Mutational analysis of a nanobody designed against TsaE

The starting design was a nanobody (VHH) modeled against the tRNA threonylcarbamoyladenosine biosynthesis protein TsaE from Candidatus Uhrbacteria, with its binding loops set against two target helices. No experimental data underlie the structures or outcomes described here; all are predictions.

Target sequence: MISNSLEQTKQIAHEFASTLVGGDVVFLEGDLGAGKTTFVQGILEAFGYTEPVRSPTFSIMNMYAIVNHPTIERVIHLDFYRFETPEEIRSLGLEEMMEDKKNVFLIEWPEKGLEKESGIRYTKRIKFTALGDKTREIFF

Starting nanobody sequence: EVQLVESGGGLVQAGGSLRLSCAASGSISNILGMGWYRQAPGKQRVVVASITTSGIISYSNSVKGRFTISRDNAKNTVYLQMNSLKPEDTAVYYCWLHKYGGIYYWGQGTQVTVSS

The two are predicted to dock like this:
């Protein structure tokens, strides 16, 4: 799909959020500025979260409680950009959290974590490509 | 307020088919998607299938290849065609509707019973 604005990227994310179920692990792949965090903002807006969303590049992990969803109770937003060792990833306890089927994981820069055999597997993968200043290509 | 009316449930032998329908009425603006979940007694709720306003479809692994979700654009109605039914599919099936802002509606449910 093609997006020509931040608002169009959020609109695509709004509908994508309706496909999410508890237990989903979503890989968000793409370069800096490719629209990954805007897409996460759109997902959370569709679930009723109205506060600005920051990439967890430095905070590692952000958690959001979701109310009134049939199967989802939390969205966990991760950014692996700064991870350098498997031990850093293992220390997060993600394996246990991923067994809880009330969680949805949104993971930016998943390929950095996977290089170290973290054991993290996706259920959905989205690829973001910047085609111009305002234009993005979003592959599902 | 949105009203959801489900129909099409019933008793069927294993290997049989049923078609569920769910008609939406009322304040139906800002719909992001619709779908079906099911719940058997004492079990957790399972989302079965969904379809978004733009036509993106998702299925749970347990029904993929056997169930088909579809939408009638003119009637604000979604259907669930259930083929090759198994006793494990026995549950109350609920239609749901997702509106922007975390707003969800559910129907009253329709019983599906699959005998062996």
């Amino acid at each position: 799909m093609i997006s020509n604005s931040l608002e169009q990227t959020k609109q695509i994310a709004h509908e994508f959020a309706s496909t999410l179920v508890g237990g989903d692990v979503v890989f968000l792949e793409g370069d800096l500025g490719a629209g990954k965090t805007t897409f996460v903002q759109g997902i959370l807006e569709a679930f009723g979260y109205t506060e600005p969303v920051r990439s967890p590049t430095f905070s590692i992990m952000n958690m959001y409680a979701i109310v009134n969803h049939p199967t989802i109770e939390r969205v966990i937003h991760l950014d692996f950009y700064r991870f350098e060792t498997p031990e850093e990833i293992r220390s997060l306890g993600l394996e246990e959290m991923m067994e809880d089927k009330k969680n949805v994981f949104l993971i930016e820069w998943p390929e950095k974590g996977l290089e170290k055999e973290s054991g993290i597997r996706y259920t959905k993968r989205i690829k973001f490509t910047a085609l111009g200043d305002k234009t993005r290509e979003i592959f599902f | 307020e949105v009203q959801l009316v489900e129909s099409g449930g019933g008793l069927v032998q294993a290997g049989g088919s049923l078609r569920l329908s769910c008609a939406a009425s009322g304040s139906i603006s800002n719909i992001l998607g619709m779908g079906w979940y099911r719940q058997a007694p004492g079990k957790q709720r399972v989302v079965v299938a969904s379809i978004t306003t733009s036509g993106i479809i998702s299925y749970s692994n347990s029904v993929k290849g056997r169930f088909t979700i579809s939408r009638d654009n003119a009637k604000n109605t979604v259907y669930l065609q259930m083929n090759s039914l198994k006793p494990e599919d026995t549950a109350v099936y609920y239609c749901w509707l997702h509106k922007y802002g975390g707003i969800y509606y559910w129907g009253q449910g329709t019983q599906v019973t699959v005998s062996s």

Numbering is sequential along each chain and follows no antibody scheme. In CDR1, Leu32 lay against target His14 and Ala46, and in CDR2, Thr52 and Ser54 hydrogen-bonded to target Glu15. In CDR3, His98 bonded to target Ser18 and the Ala46 backbone, Tyr100 rested on target His14 and Glu45, and Gly101 and Gly102 made backbone-to-backbone hydrogen bonds with Ala46. Nanobody Tyr104 met target His69 and Pro70, while framework Val47 and Trp106 met target Val21 and Pro70, respectively. Each round mutated the baseline, the best design up to that point.

In round 1, the modeled complex suggested that L32A greatly loosened binding. The CDR1 leucine had spanned target His14 and Ala46, one from each helix, and with alanine no reliable binding mode emerged. A methyl group was probably too short to fill that space.

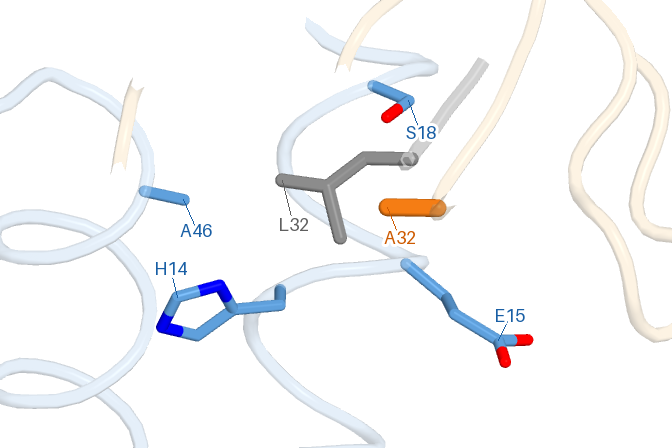
L32A near target His14, Glu15, Ser18 and Ala46, with the old side chain in gray, the new one in orange and target residues in blue. Throughout, dashed lines are the polar contacts of just the one model drawn; the discussion ignores those that don't recur across predictions.

In round 2, predicted affinity following I56R+S58N+G102N decreased sharply, and the nanobody could not be placed with confidence. In CDR2, Ile56 had only grazed target Thr19, and Ser58 had grazed Thr19 and Lys124. Asparagine may have disturbed the backbone bond between Gly102 and target Ala46, but the three effects could not be separated.

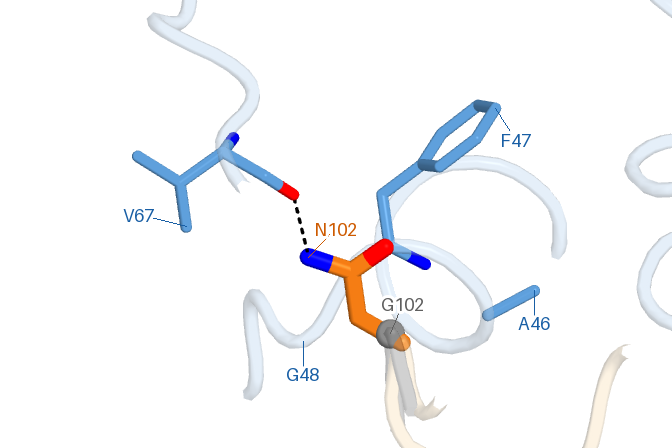
G102N beside target Ala46, Phe47, Gly48 and Val67.

When L32Q was introduced in round 3, predicted binding was severely weakened. Glutamine is close to leucine in size, yet no dependable arrangement replaced the packing on target His14 and Ala46. Together with L32A, this suggested a need for both bulk and nonpolar character.

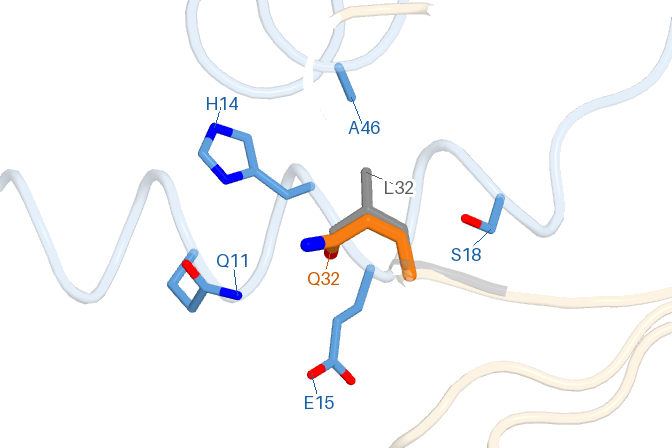
L32Q among target Gln11, His14, Glu15, Ser18 and Ala46.

In round 4, the Y104W variant's engagement with the target was predicted to remain about steady. Tryptophan lay against target His69 and Pro70 as tyrosine had, although nanobody His98 no longer packed against target Ser18. Either ring apparently suited this loop, and the baseline kept tyrosine.

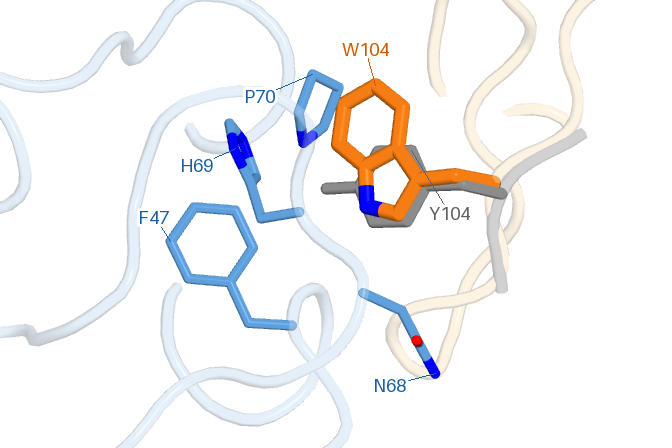
Y104W with target Phe47, Asn68, His69 and Pro70.

Judged against the baseline, the G101E variant of round 5 had a far looser predicted hold. Gly101 had bonded to the backbone of target Ala46, whereas glutamate gave no credible complex. The new side chain may have crowded this close approach, with its charge also unwelcome near target Glu45.

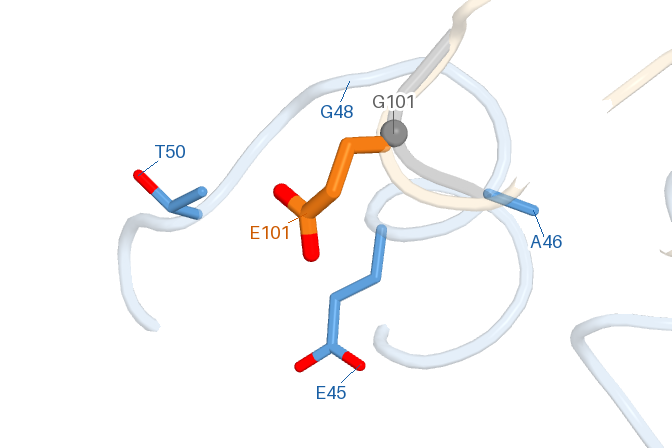
G101E near target Glu45, Ala46, Gly48 and Thr50.

In round 6, modeling suggested that G101A loosened binding. The nanobody stayed docked, but alanine lost the bond to target Ala46 and merely brushed Glu45 through Gly48. Since even a methyl group was costly, the loop probably relied on glycine's small size or backbone freedom.

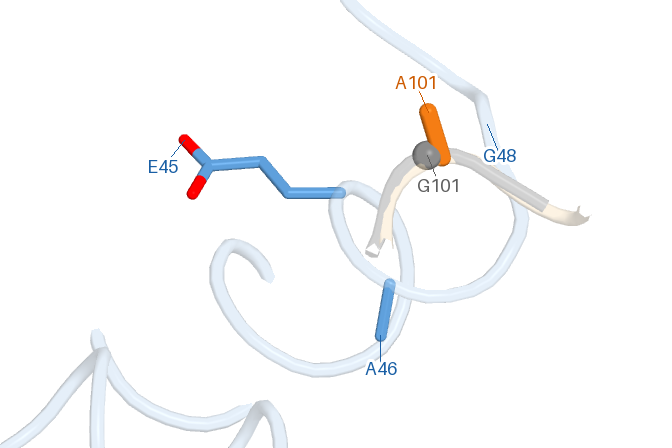
G101A beside target Glu45, Ala46 and Gly48.

In round 7, computed affinity after S54N+I56K+G101L fell steeply, leaving no trustworthy structure. The mutations replaced a hydrogen-bond partner of target Glu15, a marginal neighbor of target Thr19 and the glycine bonded to target Ala46. Leucine at 101 was a plausible cause, given the earlier results, but was not tested alone.

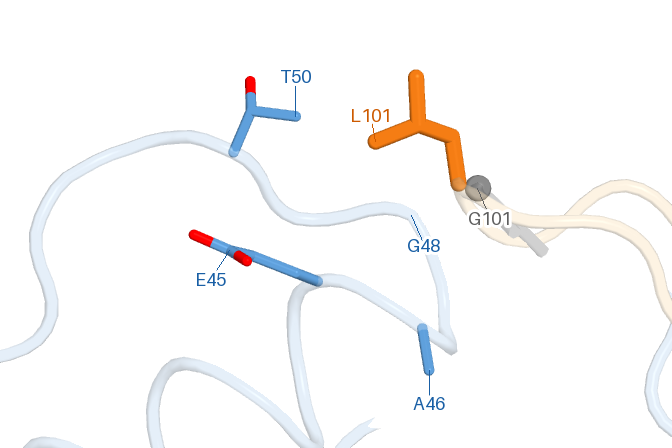
G101L with target Glu45, Ala46, Gly48 and Thr50.

With G33S+S54D+G101S introduced in round 8, predicted binding was much weakened and the docking became uncertain. CDR1 Gly33 had been in faint contact with target Ser18. Aspartate at 54 risked repelling target Glu15, to which serine had bonded, and serine at 101 again displaced the glycine bonded to target Ala46. Any of the three could have contributed.

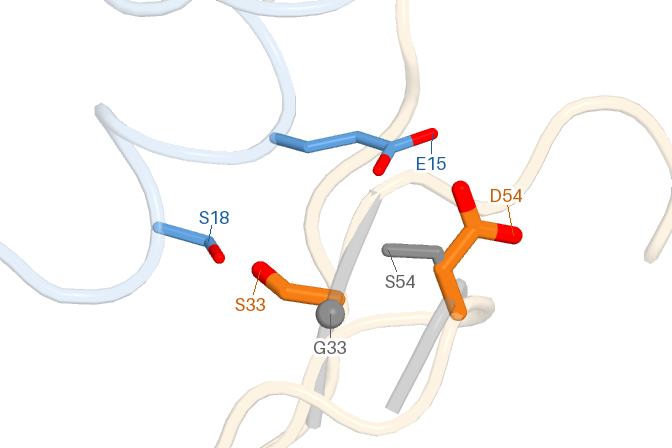
S54D and G33S near target Glu15 and Ser18.

In round 9, the S54G variant's engagement likely faded, according to the model. Serine had bonded to target Glu15 through both backbone and hydroxyl, and glycine kept only the backbone bond. The hydroxyl therefore appeared to be a useful donor to the carboxylate.

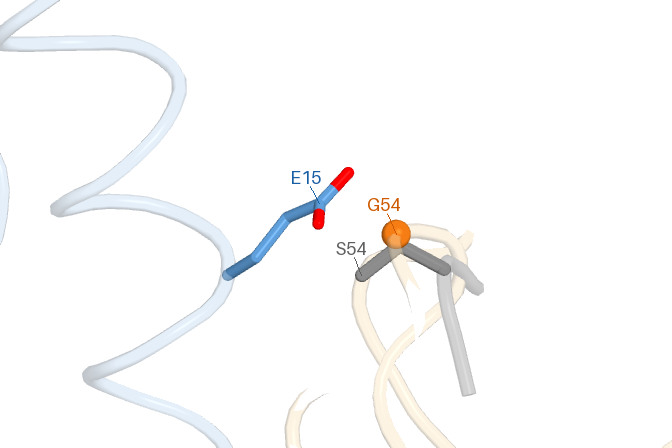
S54G next to target Glu15.

In round 10, the modeled hold of L32V+Y100L+G102W was far looser than the baseline's, with no convincing placement. Leu32 and Tyr100, which both packed against target His14, became smaller, while the glycine bonded to target Ala46 became very bulky. Lost packing and crowding were both possible explanations.

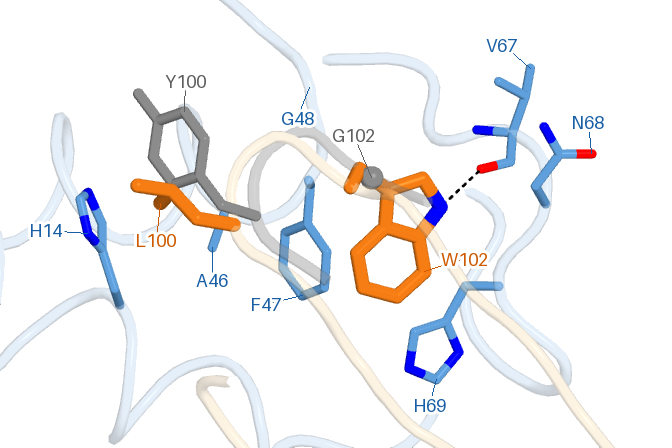
G102W and Y100L with target His14, Ala46, Phe47, Gly48, Val67, Asn68 and His69.

In round 11, the modeled complex suggested that I56L+S58D+Y100R tightened binding. Leu56, like isoleucine, only skimmed target Thr19. Asp58 turned serine's marginal contacts into packing on Thr19 and a salt bridge with target Lys124. Arg100 traded tyrosine's packing on target His14 and Glu45 for a hydrogen bond to His14, and nanobody Gly101 lost its bond to Ala46. The new charge pair was an attractive explanation, although it was not isolated. This triple variant became the baseline.

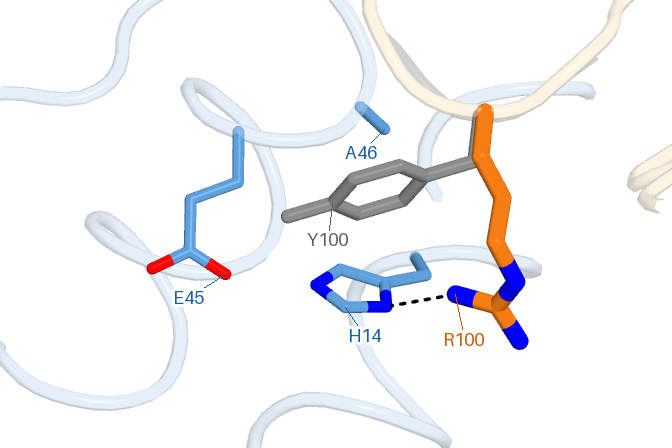
Y100R beside target His14, Glu45 and Ala46.

In round 12, predicted affinity following S50D+G101A+G102D dropped greatly, and no reliable complex formed. CDR2 Ser50 had lightly touched target Ser18 and Thr19, Gly101 now only skirted the target, and Gly102 still bonded to target Ala46. Replacing both glycines and placing two charges near the interface may each have contributed.

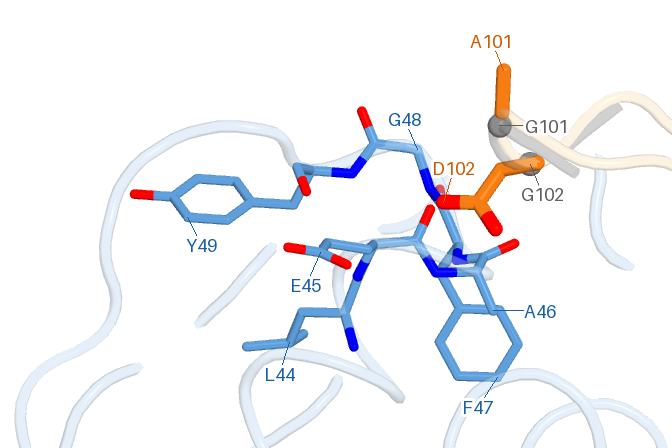
G102D and G101A, with the variant laid onto the earlier design's pose, near target Leu44 through Tyr49.

When T52Y was introduced in round 13, computed binding was strongly weakened. Threonine had both packed against and hydrogen-bonded to target Glu15, while tyrosine yielded no well-defined position for the nanobody. Its ring was probably too large and its hydroxyl too distant to do the same job.

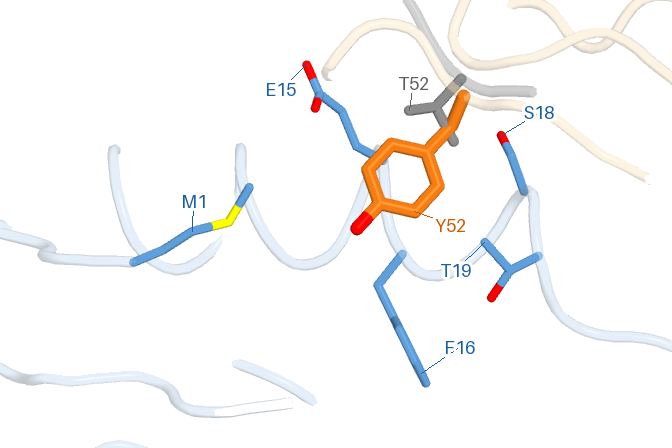
T52Y among target Met1, Glu15, Phe16, Ser18 and Thr19.

In round 14, the S54Q variant's engagement was expected to fade. Glutamine kept the backbone bond to target Glu15 and leaned against that residue, and nanobody Trp106 regained contact with target Pro70. As with glycine, however, the side-chain hydrogen bond was lost, and added packing apparently did not compensate.

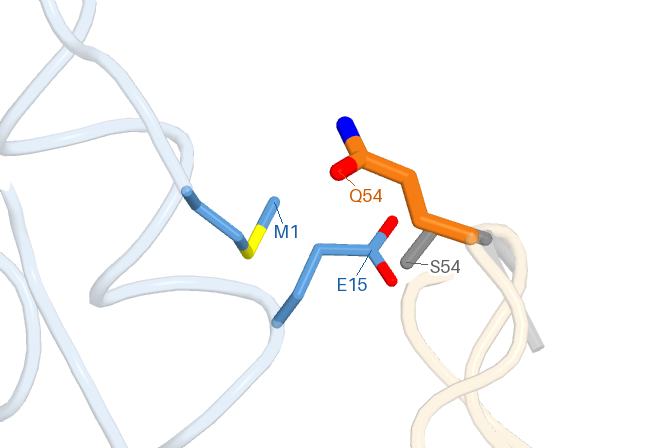
S54Q with target Met1 and Glu15.

Against the baseline, the L56P variant of round 15 had a looser predicted hold. Leucine's faint contact with target Thr19 gave way to no persistent contact, and nanobody Thr52 lost its hydrogen bond to target Glu15. Proline may have distorted CDR2, carrying the damage beyond its own position.

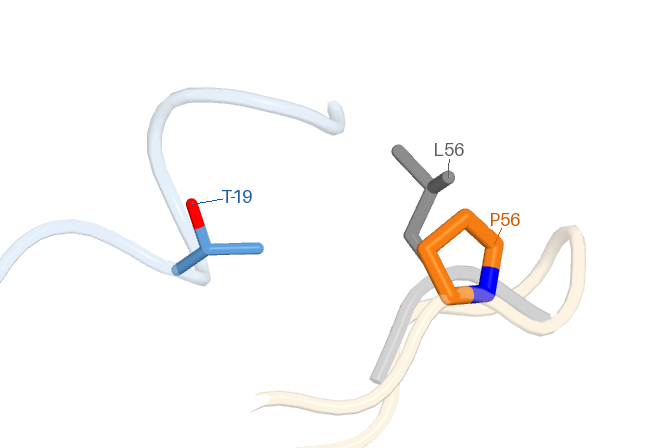
L56P near target Thr19.

In round 16, modeling suggested that T53P tightened binding. In CDR2, proline packed against target Glu15, which threonine had hardly reached. Nanobody Leu56 also settled against Glu15, and Leu32 gained a backbone hydrogen bond to target Ser18. The rigid ring may have steadied the turn between Thr52 and Ser54. The mutation was carried into the baseline.

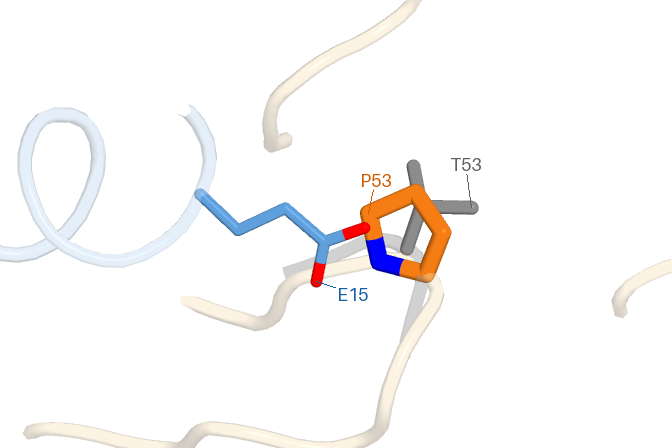
T53P beside target Glu15.

In round 17, predicted affinity following R100Y increased. Arginine by then only grazed target His14 and Ala46, whereas the restored tyrosine packed on His14 and Glu45, and nanobody Gly101 recovered its bond to Ala46. The ring seemed to seat CDR3 better, implying that the gain in round 11 had come from position 56, 58 or both. Tyrosine was retained in the baseline.

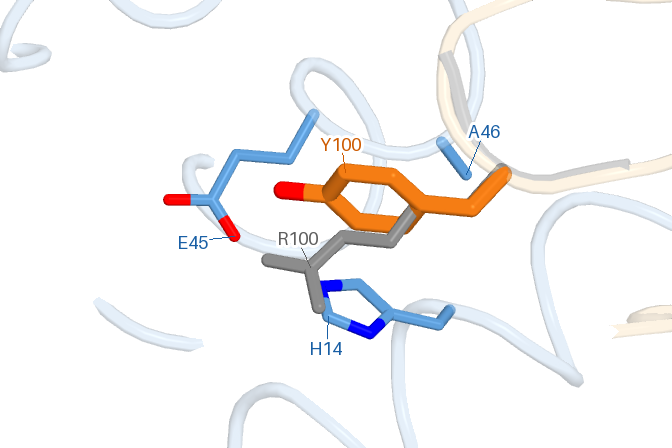
R100Y with target His14, Glu45 and Ala46.

When G101S was introduced in round 18, predicted binding was greatly weakened. Serine lost the backbone bond to target Ala46 and only brushed Glu45, Ala46 and Gly48, while nanobody Tyr100 came away from Glu45. As with alanine, a small side chain appeared sufficient to unseat the loop.

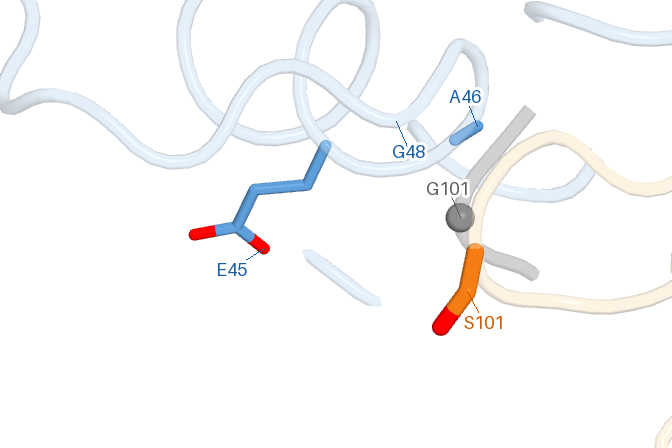
G101S near target Glu45, Ala46 and Gly48.

The best design overall came from round 17 and differed from the start by T53P+I56L+S58D. It was predicted to bind far better, through a confidently modeled interface. In the final model, Leu56 packed against target Phe16 and Phe140, the backbones of Leu32 and Gly33 bonded to target Ser18, and framework Tyr37 and Arg45 rested on target Pro70.

Final nanobody sequence: EVQLVESGGGLVQAGGSLRLSCAASGSISNILGMGWYRQAPGKQRVVVASITPSGLIDYSNSVKGRFTISRDNAKNTVYLQMNSLKPEDTAVYYCWLHKYGGIYYWGQGTQVTVSS

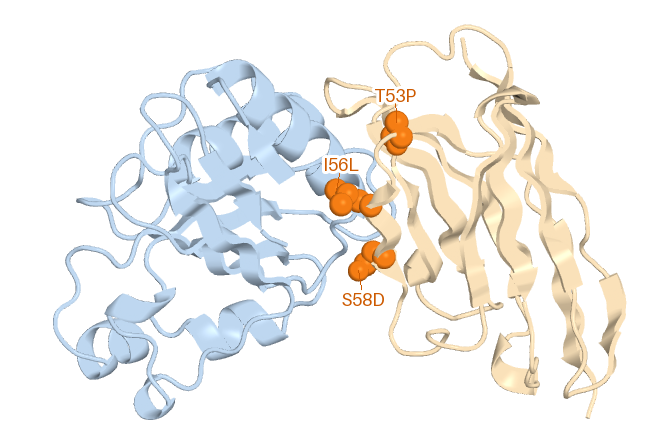
The whole final complex, with the target in pale blue, the nanobody in pale orange and side chains that differ from the start as orange spheres.

For this target, the predictions favored a bulky nonpolar leucine at nanobody position 32 and tyrosine at 100, both against target His14. Around target Glu15, they favored small hydroxyl side chains at 52 and 54 with proline between them. Leucine at 56 and aspartate at 58, the latter facing target Lys124, were favored as a pair. Target Ala46 was best met by glycine at 101 and probably at 102, which was replaced only in combinations. His98 bridged target Ser18 and Ala46 but was never varied, and position 104 accepted tyrosine or tryptophan. The predictions disfavored alanine or glutamine at 32, a large ring at 52, loss of the hydroxyl at 54, proline at 56 and every side chain tried at 101.